Client: Which surface of the target does this nanobody cover?

Consultant: The target is bacterial large ribosomal subunit protein bL21, and the binder lies across several of its strands and neighbouring loops. Leucines and valines make much of that surface hydrophobic, with polar and charged side chains among them. Everything I describe, structures and outcomes alike, is computed and may not match real binding.

Client: Here is the target sequence: MLAVIATGGKQYLVKNGEVLKIEKLEVVAGDKVNFDKVLLMADDDGSNAKVGTPYLDGVKVEANVVRQGKNRTLRVEKFKRKVRYHKVHGQRQRFTEVKFA

And here is the starting nanobody: EVQLQASGGGLVQAGGSLRLSCAASRSDFTFRYSGWYRQAPGKQRELVASIFYDGITIYPDSVKGRFAISRDNAENTVYLQMNSLKPEDTAVYYCNTIDESQRQFWGQGTQVTVSS

In silico complex, binder last:
């Protein structure tokens, strides 16, 4: 299966057996999740392709939740009033890791 | 940071052709997926062509046989050849790419207007 899905304001290219980090969902490891915003779907060779307008009706892509996590994607700087001071604070971006069947 | 530059829009008579270009700002950028989308006033944005890293292309029935997406890896550019244009193809066209890290990028729109 070859698909493009939309979740968390982003689009992802999905293939069977792929493990993917996506925008955080409120789920726990071991849950199954269904993605219902599917822009296109086809067989691995591109045959039997279906394209949504903008999303395919009644089509869902299922994945298993592997884990929740954080990675480093943001830097925050602050200035102190009395002394010019750069305080850099790394803020980790949350993600949900999922595996597609 | 990668920027996508979409170009090639304009005014064309029905039955005519246009070629849209979507150029990446970096020579080392690799596309896993590229898509062309369009949005007419009062309508939802819709996908009109897609190309995958392995060369698979996918089109909705509304443009199949008239539109062709292609990629030039040497120029880091994706093209949309639009033939047999109809007034209903009038829209702002946007290109989208997804890289190897699943990051997505969008170009600015380019207006296509097809007159009868």
């Amino acid at each position: 299966m070859l698909a493009v899905i939309a979740t968390g304001g982003k689009q992802y290219l999905v293939k069977n057996g792929e493990v993917l980090k996506i925008e955080k969902l409120e789920v726990v490891a071991g849950d199954k999740v269904n993605f219902d915003k599917v822009l296109l779907m086809a067989d691995d060779d591109g045959s039997n392709a279906k394209v949504g307008t903008p999303y395919l009706d009644g089509v869902k892509v299922e994945a298993n939740v592997v884990r929740q996590g954080k990675n480093r994607t943001l830097r925050v700087e602050k200035f102190k009033r009395k002394v010019r001071y750069h305080k850099v604070h790394g803020q980790r971006q949350r993600f949900t890791e999922v595996k597609f069947a | 940071e990668v920027q996508l530059q979409a170009s090639g829009g304009g005014l064309v008579q029905a039955g005519g052709s246009l070629r849209l270009s979507c150029a990446a700002s970096r020579s080392d950028f690799t596309f896993r997926y590229s898509g062309w989308y369009r949005q007419a006033p009062g309508k939802q944005r819709e996908l009109v062509a897609s190309i995958f890293y392995d060369g698979i292309t996918i089109y909705p029935d509304s443009v199949k046989g008239r539109f062709a997406i292609s990629r030039d890896n040497a120029e880091n550019t994706v093209y949309l050849q639009m033939n047999s244009l109809k007034p209903e193809d009038t829209a702002v066209y946007y290109c989208n790419t997804i890289d190897e890290s699943q990051r997505q990028f969008w170009g600015q729109g380019t207006q296509v207007t097809v007159s009868s």

How do they meet?

Consultant: I number each chain sequentially, without an antibody scheme. In the binder's CDR1, Arg32 pairs with target Glu18, and Tyr33 rests on target Val4. In CDR2, Phe52 covers target Leu2, Val4, Leu13 and Leu40. In CDR3, Ile98, Gln102 and Gln104 follow the target from Gly9 to Leu13. The framework joins in through Tyr37, Gln44, Leu47 and Pro60.

Client: What does S101G do?

Consultant: Predicted affinity stays about the same. Neither serine nor glycine makes a lasting target contact from this CDR3 position, so losing the hydroxyl appears to cost little. The starting design remains the current lead.

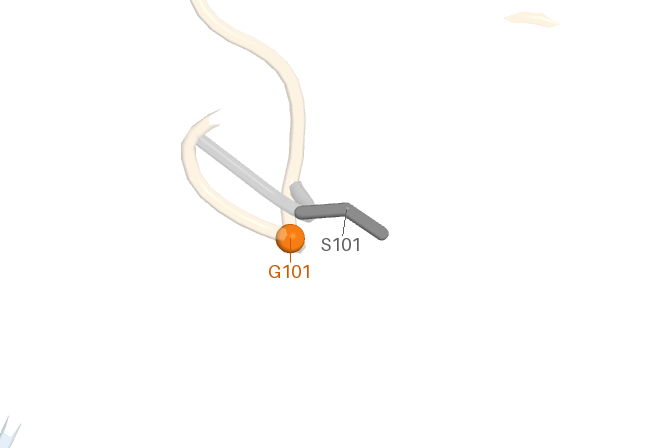
S101G, with the old side chain gray and the new one orange; target residues, blue in close-ups, are too distant to be drawn here. Dashes in these pictures mark polar contacts in a single prediction; some don't hold up in repeat predictions, and the text doesn't count them.

Client: And R32E, in CDR1?

Consultant: Predicted affinity rises, and this variant becomes the current lead. Arg32 lies against target Leu13 and forms a salt bridge with Glu18, whereas Glu32 pairs with target Lys15. Binder Tyr53 loses its hydrogen bond to that lysine, and binder Gln104 loses its contacts with target Gly9 and Gln11. A negative charge may suit the neighbourhood of Lys15, though the contacts alone don't explain a net gain.

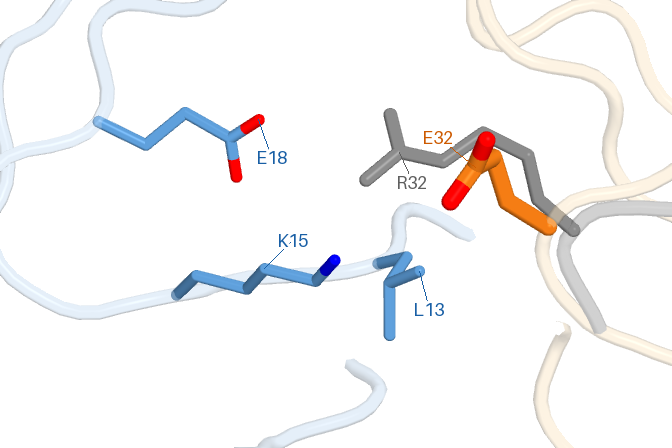
R32E with target Leu13, Lys15 and Glu18.

Client: How does I58V fare?

Consultant: It is predicted to impair binding severely. Both side chains reach from CDR2 to target Ala49, although valine is a carbon smaller. Elsewhere, binder Tyr37 loses target Leu39, while binder Gln104 regains target Gln11. The hydrophobic fit may loosen, but these small shifts hardly account for so large a drop.

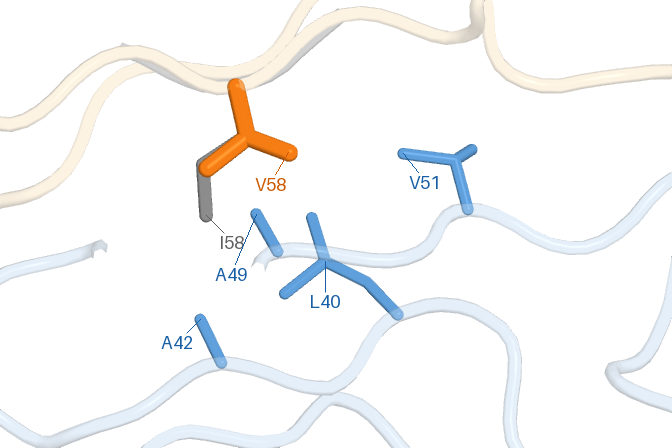
I58V beside target Leu40, Ala42, Ala49 and Val51.

Client: What about Y33F?

Consultant: Predicted affinity is essentially unchanged, so the current lead keeps Tyr33. Either ring sits against target Val4, which suggests that this CDR1 contact relies on the ring and has little use for the hydroxyl.

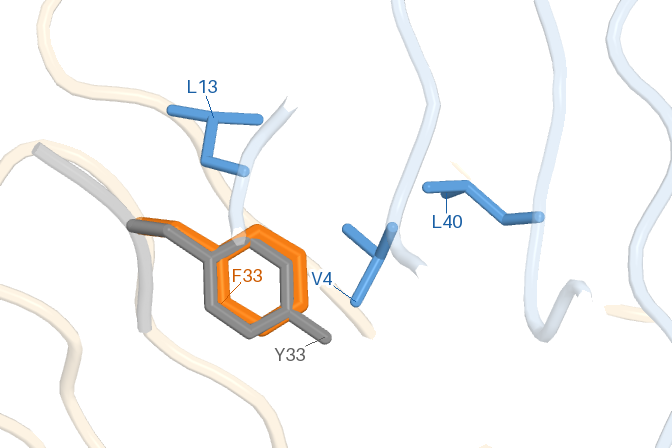
Y33F with target Val4, Leu13 and Leu40.

Client: What happens with Q104E, in CDR3?

Consultant: This edit is predicted to improve binding, and it joins R32E in the current lead. Gln104 leans on target Lys10. Glu104 instead lies against target Gln11 and hydrogen-bonds to both its backbone and its side chain, and binder Tyr37 also settles against Gln11. A carboxylate is a good hydrogen-bond acceptor, which plausibly explains the gain. Meanwhile, binder Glu32 loses its salt bridge to target Lys15, so that pairing seems dispensable.

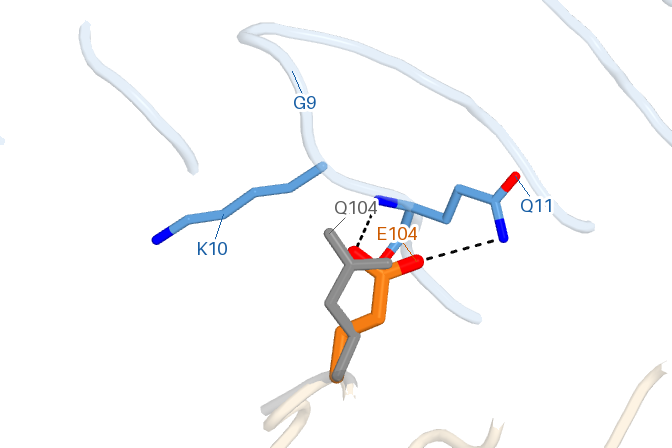
Q104E alongside target Gly9, Lys10 and Gln11.

Client: And I98R, in the same loop?

Consultant: Predicted affinity falls sharply. Ile98 nestles against target Gln11 and Tyr12, while the arginine variant cannot be placed reliably on the target. I infer that a long, charged side chain is a poor substitute for a compact hydrophobic one along this strand.

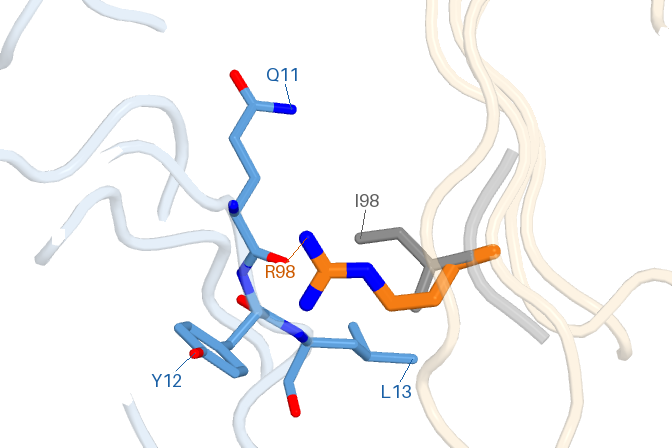
I98R laid onto the earlier design's pose, with target Gln11, Tyr12 and Leu13.

Client: What does S50Q bring?

Consultant: A large fall in predicted affinity. Ser50, in CDR2, only grazes target Leu40, and with glutamine no dependable complex emerges. There may be too little room for the longer side chain. A residue that makes little contact is not necessarily free to grow.

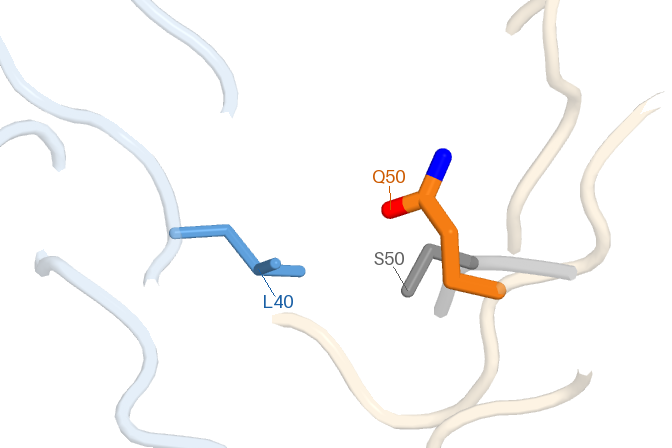
S50Q next to target Leu40.

Client: How about F52A?

Consultant: It is predicted to impair binding greatly. In the current lead, Phe52 spans target Leu2, Leu13 and Leu40. The alanine variant has no trustworthy placement, probably because a methyl group cannot cover the leucine patch as a broad ring does.

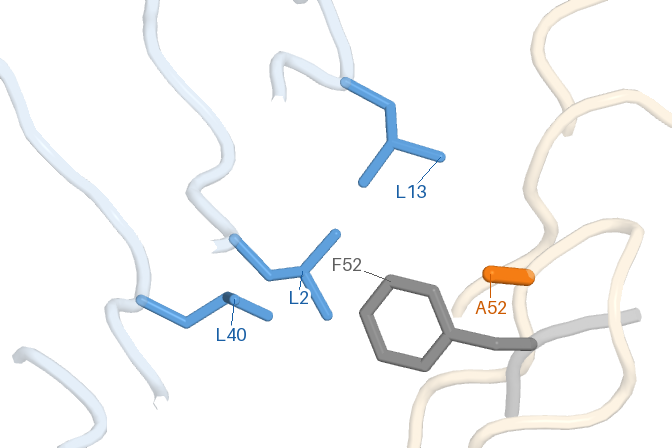
F52A with target Leu2, Leu13 and Leu40.

Client: What does Y33F do now that the binder carries Glu104?

Consultant: Again, predicted affinity holds level. The ring still meets target Val4. Binder Glu32 regains its salt bridge with target Lys15, and binder Glu46 and Ile58 pick up target Pro54 and Leu40, respectively. Those additions bring no clear advantage, and Tyr33 stays.

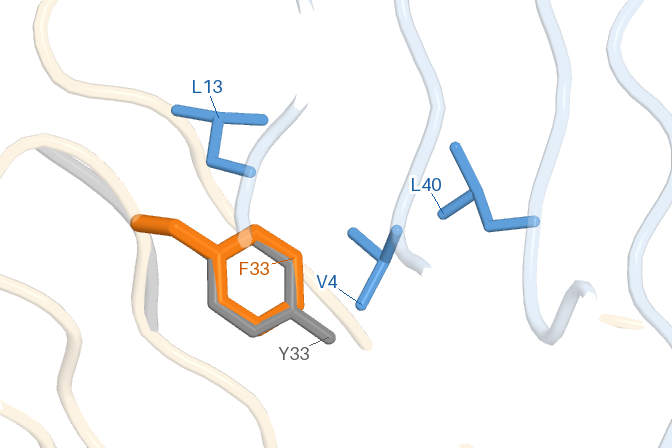
Y33F among target Val4, Leu13 and Leu40.

Client: And Y33S?

Consultant: Predicted affinity falls steeply. The ring that rests on target Val4 is gone, and the binder's position becomes uncertain. Serine keeps a hydroxyl without a ring, while phenylalanine keeps a ring without a hydroxyl, so together they point to the ring as the useful part.

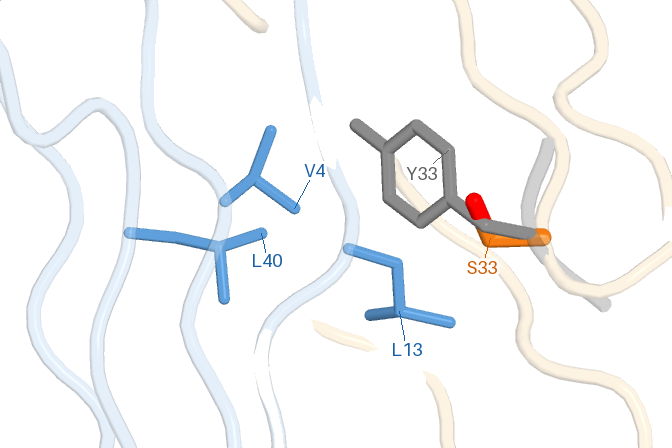
Y33S laid onto the earlier design's pose, with target Val4, Leu13 and Leu40.

Client: What is the result of Q102L?

Consultant: The edit is predicted to impair binding badly. Gln102, in CDR3, hydrogen-bonds to the backbone of target Leu13 and lies against Leu13 and Leu20. The leucine variant yields no convincing arrangement. Although those neighbours are hydrophobic, a leucine side chain cannot make the hydrogen bond, which may be what holds this part of the loop in place.

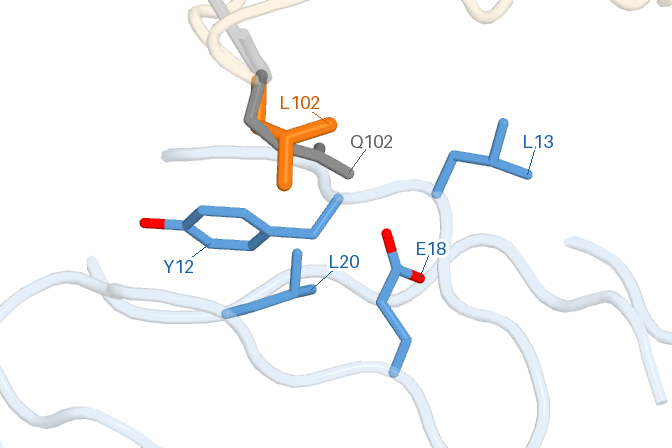
Q102L with target Tyr12, Leu13, Glu18 and Leu20.

Client: How does I98Q compare with the current lead?

Consultant: Predicted affinity falls. The binder docks differently: where Ile98 meets target Gln11 and Tyr12, Gln98 touches target Val51 and hydrogen-bonds to the backbone of Ala49. Taken with the arginine variant, this suggests that the original site prefers a nonpolar side chain.

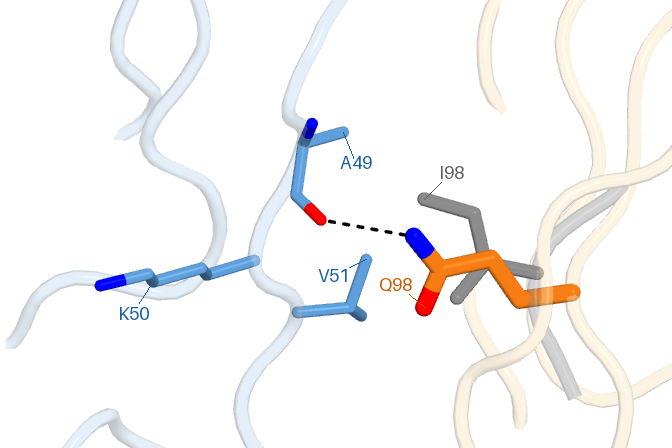
I98Q with target Ala49, Lys50 and Val51, the old binder laid onto the new pose.

Client: What about E104F?

Consultant: Here predicted affinity falls a long way. Glu104 hydrogen-bonds to target Gln11, which a phenyl ring cannot do, and the variant finds no reliable seat. Lost polar contacts and added bulk could both contribute.

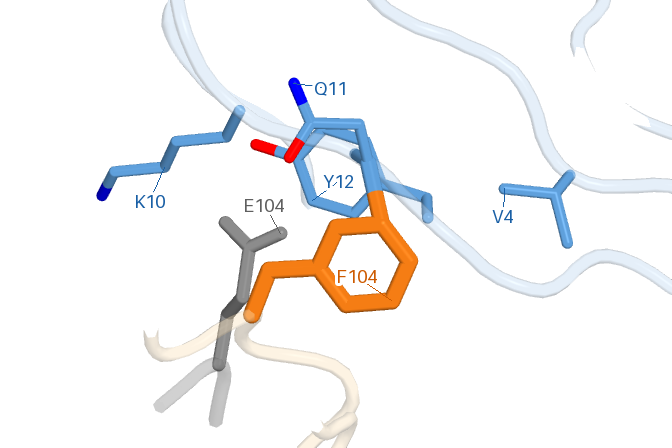
E104F near target Val4, Lys10, Gln11 and Tyr12.

Client: And E104H?

Consultant: There is little change in predicted affinity, and the current lead keeps Glu104. The binder sits differently, however, with His104 leaving target Gln11 to lie against target Asn48 and Ala49 and hydrogen-bond to the latter's backbone. Hydrogen-bonding ability may be what separates histidine from phenylalanine, but this is no evidence that histidine fits the glutamate's site.

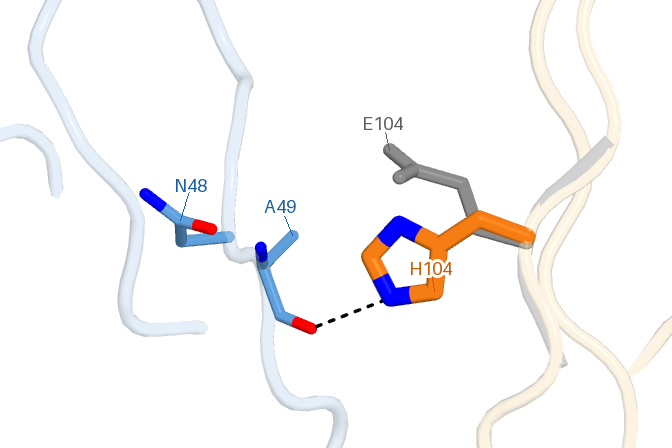
E104H with target Asn48 and Ala49, the old binder laid onto the new pose.

Client: What does N96L do?

Consultant: It is predicted to impair binding. Asn96, in CDR3, just brushes target Gln11, and Leu96 comes only lightly against target Gly46. Binder Tyr33 gains target Leu40, but binder Glu104 loses its side-chain hydrogen bond and close fit with target Gln11. The cost may therefore be indirect, through disturbance of a nearby polar contact.

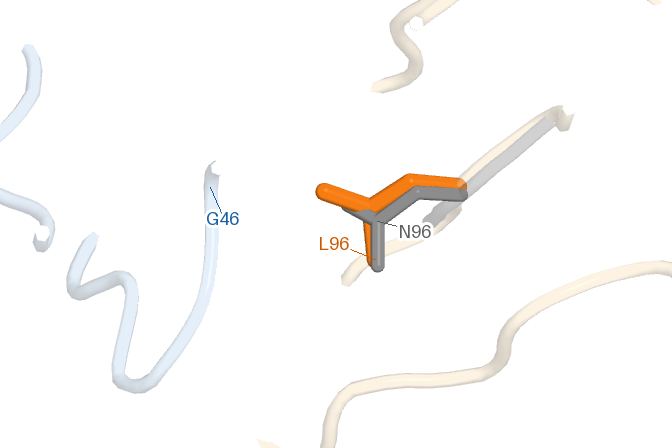
N96L with target Gly46, the old binder laid onto the new pose.

Client: How does F52W turn out?

Consultant: Predicted affinity is much the same, so Phe52 stays. The binder adopts another orientation, in which Trp52 trades target Leu2, Leu13 and Leu40 for Val4, Leu39 and Val51, with a hydrogen bond to the Leu39 backbone. Both aromatic residues find hydrophobic surface, which, given the alanine variant, suggests that a large ring is valuable here.

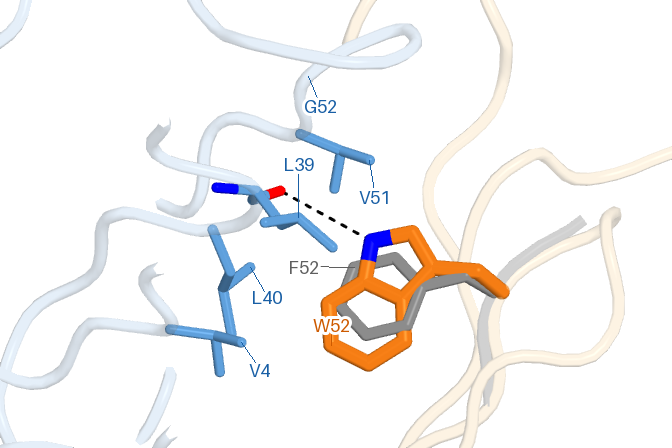
F52W with target Val4, Leu39, Leu40, Val51 and Gly52, the old binder laid onto the new pose.

Client: And Y33W?

Consultant: With this edit, predicted affinity falls. Trp33 keeps target Val4 and adds Leu40. Around target Gln11, binder Asn96 gains a hydrogen bond while binder Tyr37 loses its snug contact. Perhaps the larger ring unsettles its neighbours, making a single six-membered ring the better size.

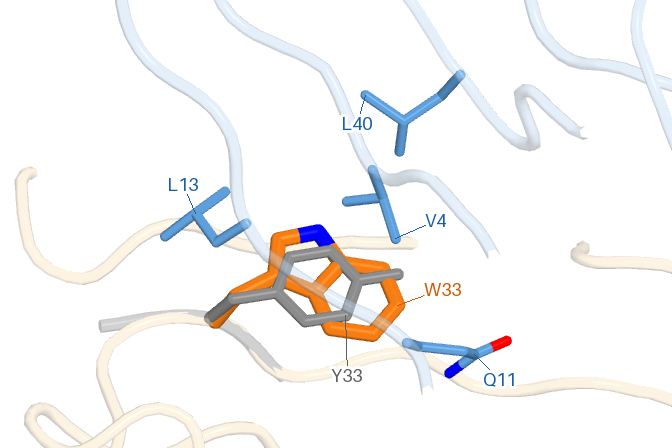
Y33W with target Val4, Gln11, Leu13 and Leu40.

Client: Which design comes out best overall?

Consultant: The one carrying R32E and Q104E. Its predicted affinity is far above that of the start, though the modelled interface is only moderately certain. Its sequence is: EVQLQASGGGLVQAGGSLRLSCAASRSDFTFEYSGWYRQAPGKQRELVASIFYDGITIYPDSVKGRFAISRDNAENTVYLQMNSLKPEDTAVYYCNTIDESQREFWGQGTQVTVSS

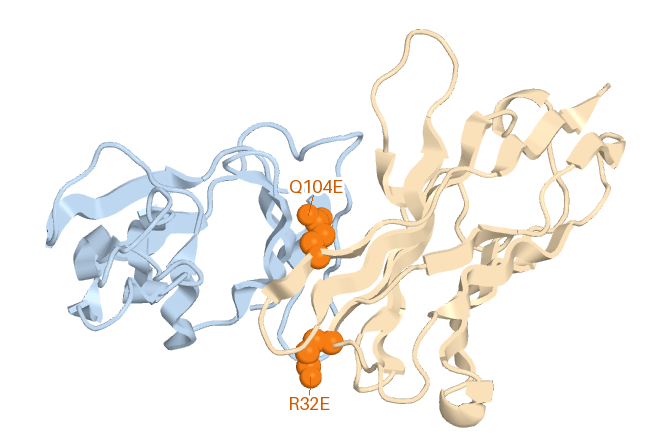
The whole final complex, with the target pale blue, the binder pale orange and the side chains changed by R32E and Q104E as orange spheres.

Client: So what does this target want from a binder?

Consultant: The predictions favor aromatic cover for its hydrophobic strands. That means tyrosine or phenylalanine at binder position 33, against target Val4, and phenylalanine at 52, over target Leu2, Leu13 and Leu40. Tryptophan at 52 does about as well, but in another orientation.

Along target Gln11 to Leu13, they favor a nonpolar contact accompanied by hydrogen bonds, supplied by binder Ile98, Gln102 and Glu104, with framework Tyr37 also bonding to Gln11. Glutamate is preferred to arginine at binder position 32, although it has no steady contact in the final complex. Over the target's loops, binder Ile58 is worth keeping; Gln44, Leu47, Ile56 and Pro60 also make contact there, but no variant tests them.

In the binder, the predictions argue against removing the ring at 33 or 52, enlarging it at 33, shortening Ile58 or lengthening Ser50 to glutamine. They also disfavor polar or charged replacements for Ile98, and hydrophobic replacements for Asn96, Gln102 or Glu104.